Engineer: The target is a DUF6922 domain-containing protein from Bacteroidota.

Target sequence: MKPNFSKNLFWDIDYSTLNYKTNFPYILARVLDYGTWNDWKEITNYYSIKDIKETALNLRSISAKSLNFISFFTKTPIQEFRCYTQRQSFPTHWNS

Starting minibinder: NEEEEIEELLEFIVELIKDYAEQKGVKDKEKAVKLFKKKPKKKYLKELMDPENGLAAILYYVKRAVNRFLEEYEEAEENQ

All structures and binding effects here are computed, with none measured in a laboratory.

Is predicted binding diminished in the design with binder edits L55I and L59H?

Analyst: No, it is about the same, so the start remains the incumbent. In helix 4, I55 trades packing against target V31, G35 and T36 for F69, while H59 leaves target W40 for N68 and F72, keeping F69. The pose shifts, and gains and losses may cancel.

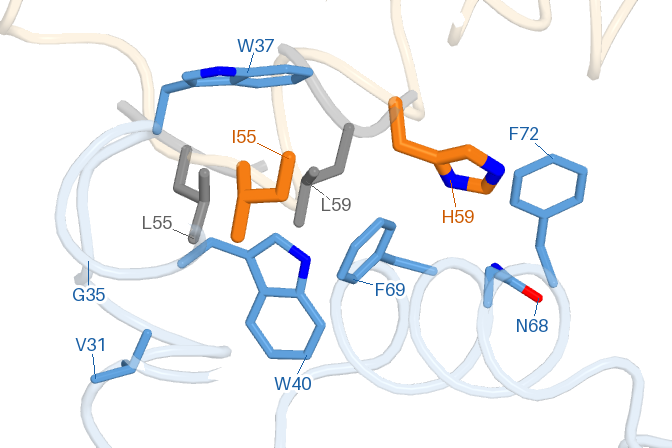
L55I and L59H near target W40, F69 and F72, with old side chains gray, new ones orange and target residues blue. Only one of the repeated predictions is pictured each time, with dashes for its possible hydrogen bonds; the text counts only contacts that most of the models share.

Engineer: In what direction, if any, would L59I move predicted binding?

Analyst: Downward. Isoleucine keeps target F69 but exchanges W40 for F72, and binder Y20 loses its hydrogen bond to the F72 backbone. Branching close to the backbone may fit this spot less well.

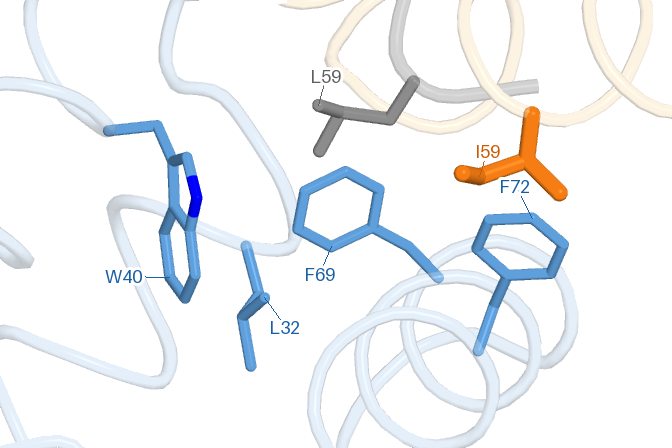
L59I with target W40, F69 and F72.

Engineer: Choose one label for the predicted effect of P51S with L59H: beneficial, detrimental or neutral.

Analyst: Beneficial, and this becomes the incumbent. Loop residue P51 has no steady contact, whereas serine grazes target G35 and T36. H59 again meets target N68, F69 and F72. The pose shifts, and binder N53 gains a backbone hydrogen bond to target Y34. Removing proline may let the loop settle, though neither edit is isolated.

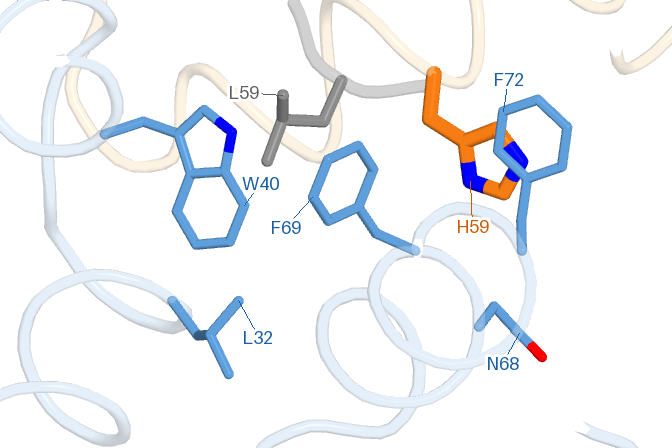
L59H with target N68, F69 and F72.

Engineer: Say we engineer M49A into that incumbent. Predicted gain, loss or no real change?

Analyst: A large loss. In helix 3, methionine only brushes target T36 and W37, while alanine packs against W37 and forms a backbone hydrogen bond with it. However, binder N53 loses its bond to target G35, and binder A56 leaves target K65. Methionine may help position the neighbouring loop.

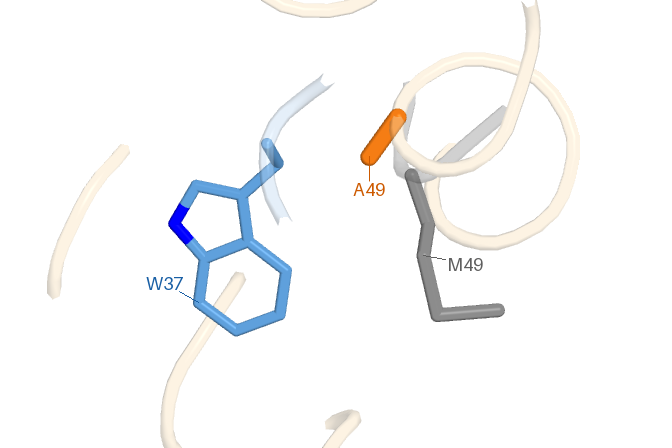
M49A beside target W37.

Engineer: Does E5A weaken predicted binding?

Analyst: Yes, sharply. This helix 1 glutamate makes only glancing contact with target W37 and K41, and alanine still grazes W37. The contacts hardly explain such a drop, although attraction to the positive K41 could matter.

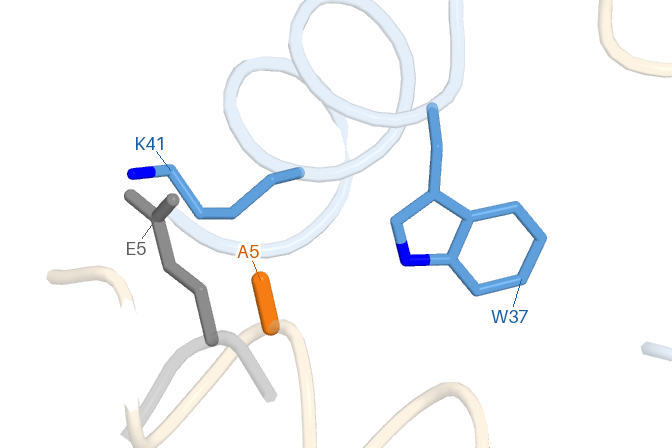
E5A near target W37 and K41, with the old binder laid onto the new pose.

Engineer: Is predicted binding diminished with F12Y, D19M and G54A together?

Analyst: No, it is enhanced, and all three carry forward. In helix 1, Y12 keeps target W37 and W40, loses F73 and adds a hydrogen bond to W40. M19 gives up aspartate's salt bridge with target K75 but packs against F73 as well as F72, a natural setting for a flexible hydrophobic chain. In helix 4, A54 retains the backbone bond to target G35 and adds packing on T36. Any of these could contribute.

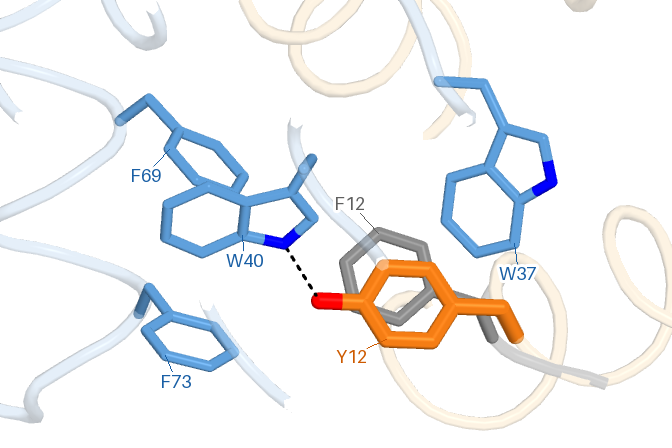
F12Y with target W37, W40, F69 and F73.

Engineer: Which way, if any, would E52A move predicted binding?

Analyst: Downward. This loop glutamate lightly touches target N8, Y34 and G35, and alanine keeps only the latter two. So small a contact change leaves the reason unclear.

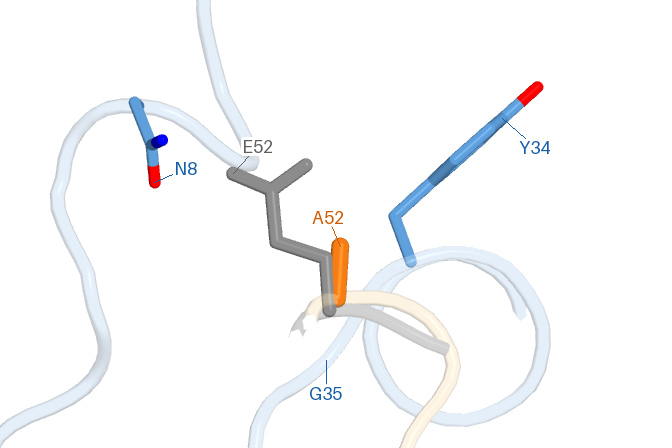
E52A near target N8, Y34 and G35.

Engineer: How would you label the prediction for E8R, M19L and I58Y: beneficial, detrimental or neutral?

Analyst: Strongly detrimental. In the incumbent, E8 forms a salt bridge with target K41, M19 lies against target F72 and F73, and I58 skims target W37. The variant has no reliable pose, so its contacts are unknown. Arginine could repel K41, but the blame cannot be assigned to one edit.

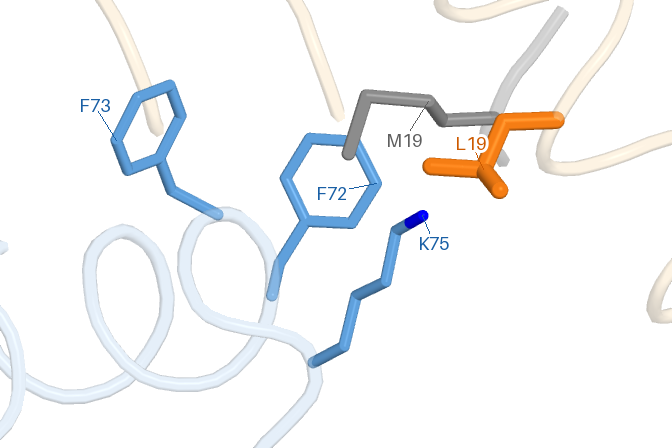
M19L near target F72, F73 and K75, with the variant laid onto the earlier design's pose.

Engineer: Say we put in E52G. Is a gain, a loss or no real change expected?

Analyst: A gain, making this the incumbent. Glycine swaps a faint contact with target N8 for one with T36, still brushing Y34 and G35. Alanine also removes the charge yet fares worse, so the likelier explanation is glycine's freedom to adopt backbone angles that suit this loop.

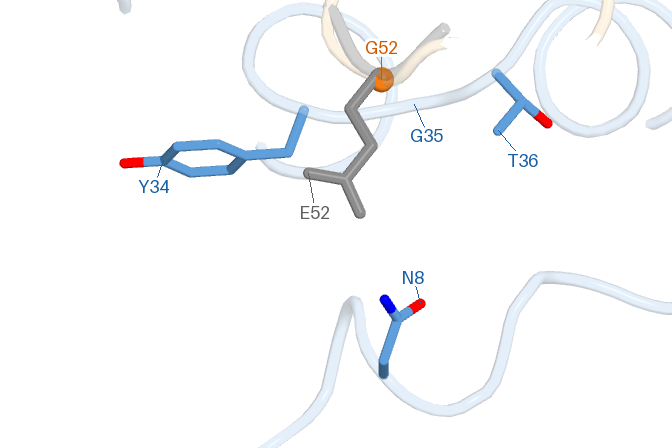
E52G near target N8, Y34, G35 and T36.

Engineer: Does N53G weaken binding in the predictions?

Analyst: Yes, greatly. Both asparagine and glycine make backbone hydrogen bonds to target Y34 and G35, so the local contacts don't account for it. Elsewhere, binder M19 loses target K75. A second consecutive glycine may leave the loop too loose.

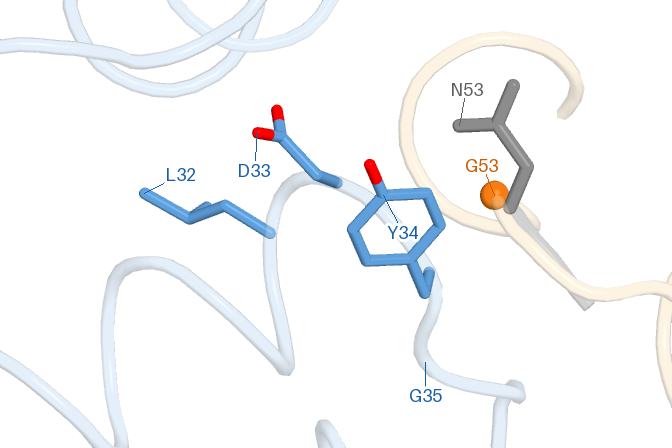
N53G alongside target D33, Y34 and G35.

Engineer: Is predicted binding diminished in the L55I and Y60E design?

Analyst: Yes, diminished. L55 sits against target L32, W40 and F69, and isoleucine loses W40. Position 60, also in helix 4, has no steady target contact with either side chain. Poorer filling of the hydrophobic patch is plausible, but Y60E could also affect the binder's fold.

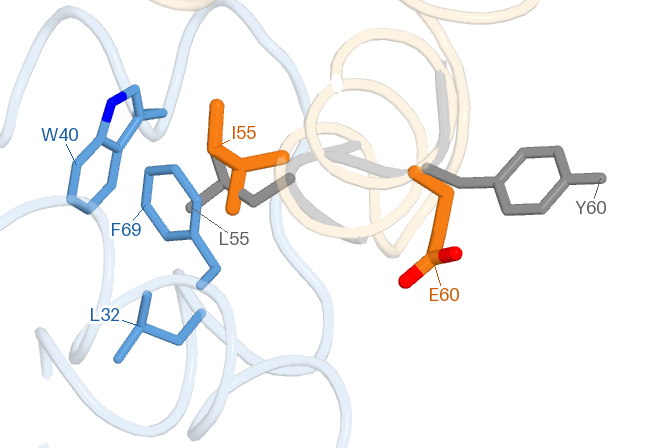
L55I and Y60E, with target L32, W40 and F69.

Engineer: In what direction would L55W move predicted binding, if at all?

Analyst: Steeply downward. Tryptophan keeps leucine's partners, adds target W37 and hydrogen bonds to the backbone of target L32. But binder Y12 loses target W37 and W40, bonding instead to N68 and the F69 backbone. The bulky ring seems to gain its contacts at the tyrosine's expense.

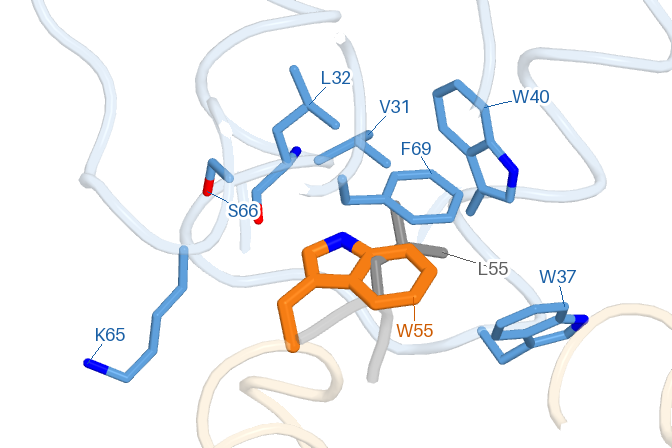
L55W among target L32, W37, W40 and F69.

Engineer: Pick a label for E5A, I6A and L55I combined: predicted beneficial, detrimental or neutral?

Analyst: Detrimental, by a wide margin. A5 still touches target K41 but cannot make the salt bridge that E5 now has. Position 6 makes no steady contact either way, and I55 exchanges target W40 for K65. The pose shifts, and binder Y12 again leaves both target tryptophans. E5A is costly alone in an earlier design, so it may explain part of this.

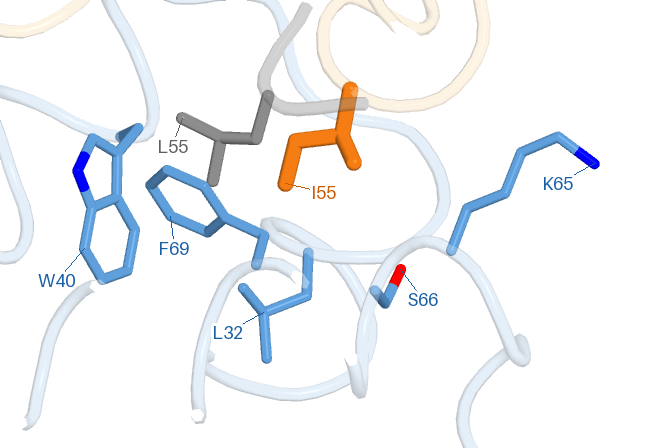
L55I with target L32, W40, K65 and F69.

Engineer: Say we introduce L9Y and H59R. Predicted gain, loss or no real change?

Analyst: A heavy loss. In helix 1, Y9 packs against target W37 as leucine does, and R59 keeps histidine's partners, target N68, F69 and F72. Yet binder N53 and A54 lose their backbone bonds to the target's Y34–G35 segment. One or both larger side chains may disturb that pairing.

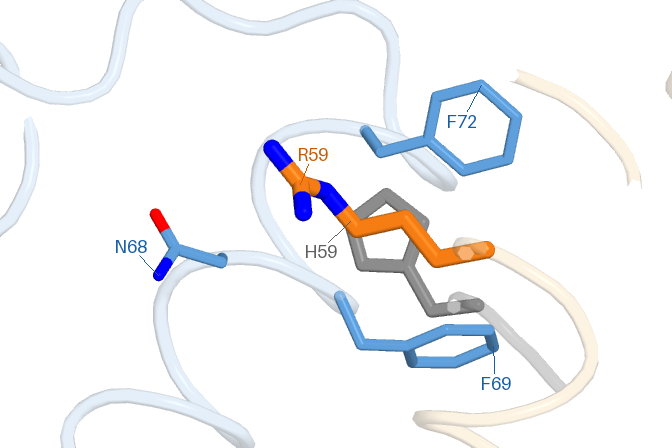
H59R with target N68, F69 and F72.

Engineer: Does E5A with L55F weaken predicted binding?

Analyst: Yes, severely. A5 loses the salt bridge to target K41 and only grazes W37. F55 adds target W37 to leucine's contacts, but the pose shifts and binder Y12 moves from target W37 and W40 to F69 and F72. That resembles L55W, though the same departure occurs with E5A, I6A and L55I, so ring size need not be the cause.

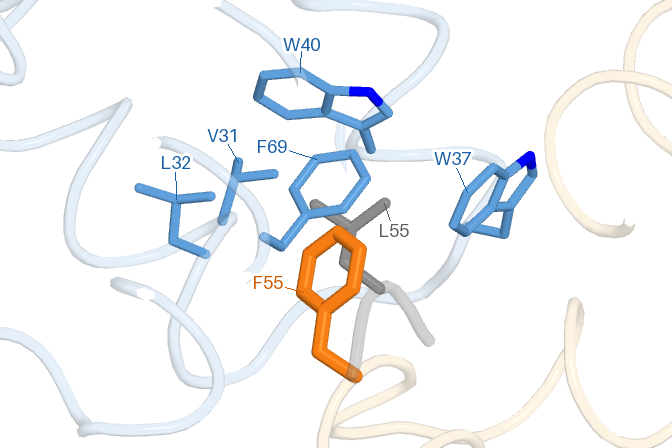
L55F among target L32, W37, W40 and F69.

Engineer: Is predicted binding diminished with L9N and L55F?

Analyst: Yes, greatly, and no dependable pose emerges. The incumbent's L9 rests on target W37, and its L55 on target L32, W40 and F69. Polar asparagine probably covers a tryptophan poorly, and phenylalanine may crowd the patch, but their effects cannot be separated.

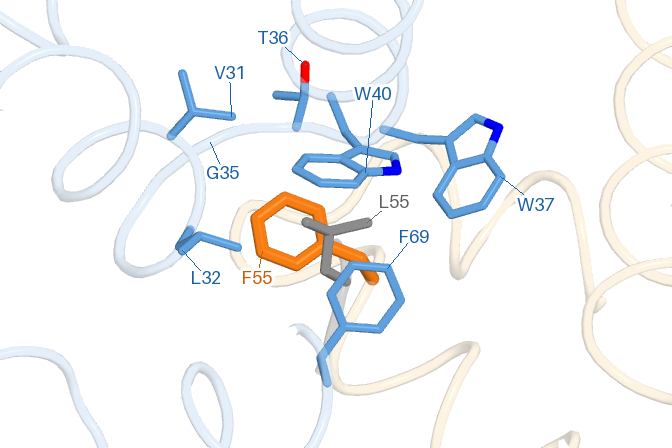
L55F near target L32, W37, W40 and F69.

Engineer: Which design is best overall?

Analyst: The incumbent carrying F12Y, D19M, P51S, E52G, G54A and L59H. Its predicted binding is far better than the start's, with a confidently modelled interface.

Final sequence: NEEEEIEELLEYIVELIKMYAEQKGVKDKEKAVKLFKKKPKKKYLKELMDSGNALAAIHYYVKRAVNRFLEEYEEAEENQ

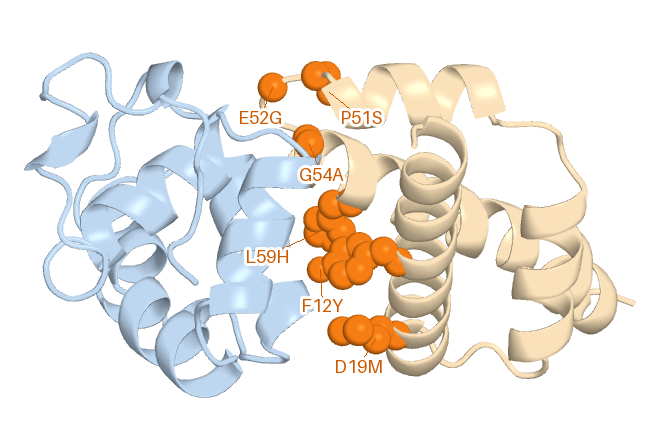
The final complex, with the target pale blue, the binder pale orange and side chains that differ from the start as orange spheres.

Engineer: What does this target want from a binder?

Analyst: The predictions favor close-fitting cover for its aromatic surface. Binder L9 and Y12 cover target W37, with Y12 also hydrogen bonding to W40. Binder L16, M19 and Y20 gather around target F72, and M19 reaches F73 and K75. From helix 4, leucine at 55 fits target L32, W40 and F69, A56 meets K65, and histidine at 59 lies against N68, F69 and F72.

They also favor acidic side chains at binder positions 5 and 8, facing target K41, and backbone pairing of binder N53 and A54 with the target's Y34–G35 segment, preceded by glycine at 52.

The single edits to avoid are alanine at 5, 49 or 52, glycine at 53, tryptophan at 55 and isoleucine at 59. Arginine at 8 or 59, replacements for L9 and phenylalanine at 55 are suspect, though seen only in combinations. Extra contacts are not predicted to pay when they come with Y12 displaced or the backbone pairing broken.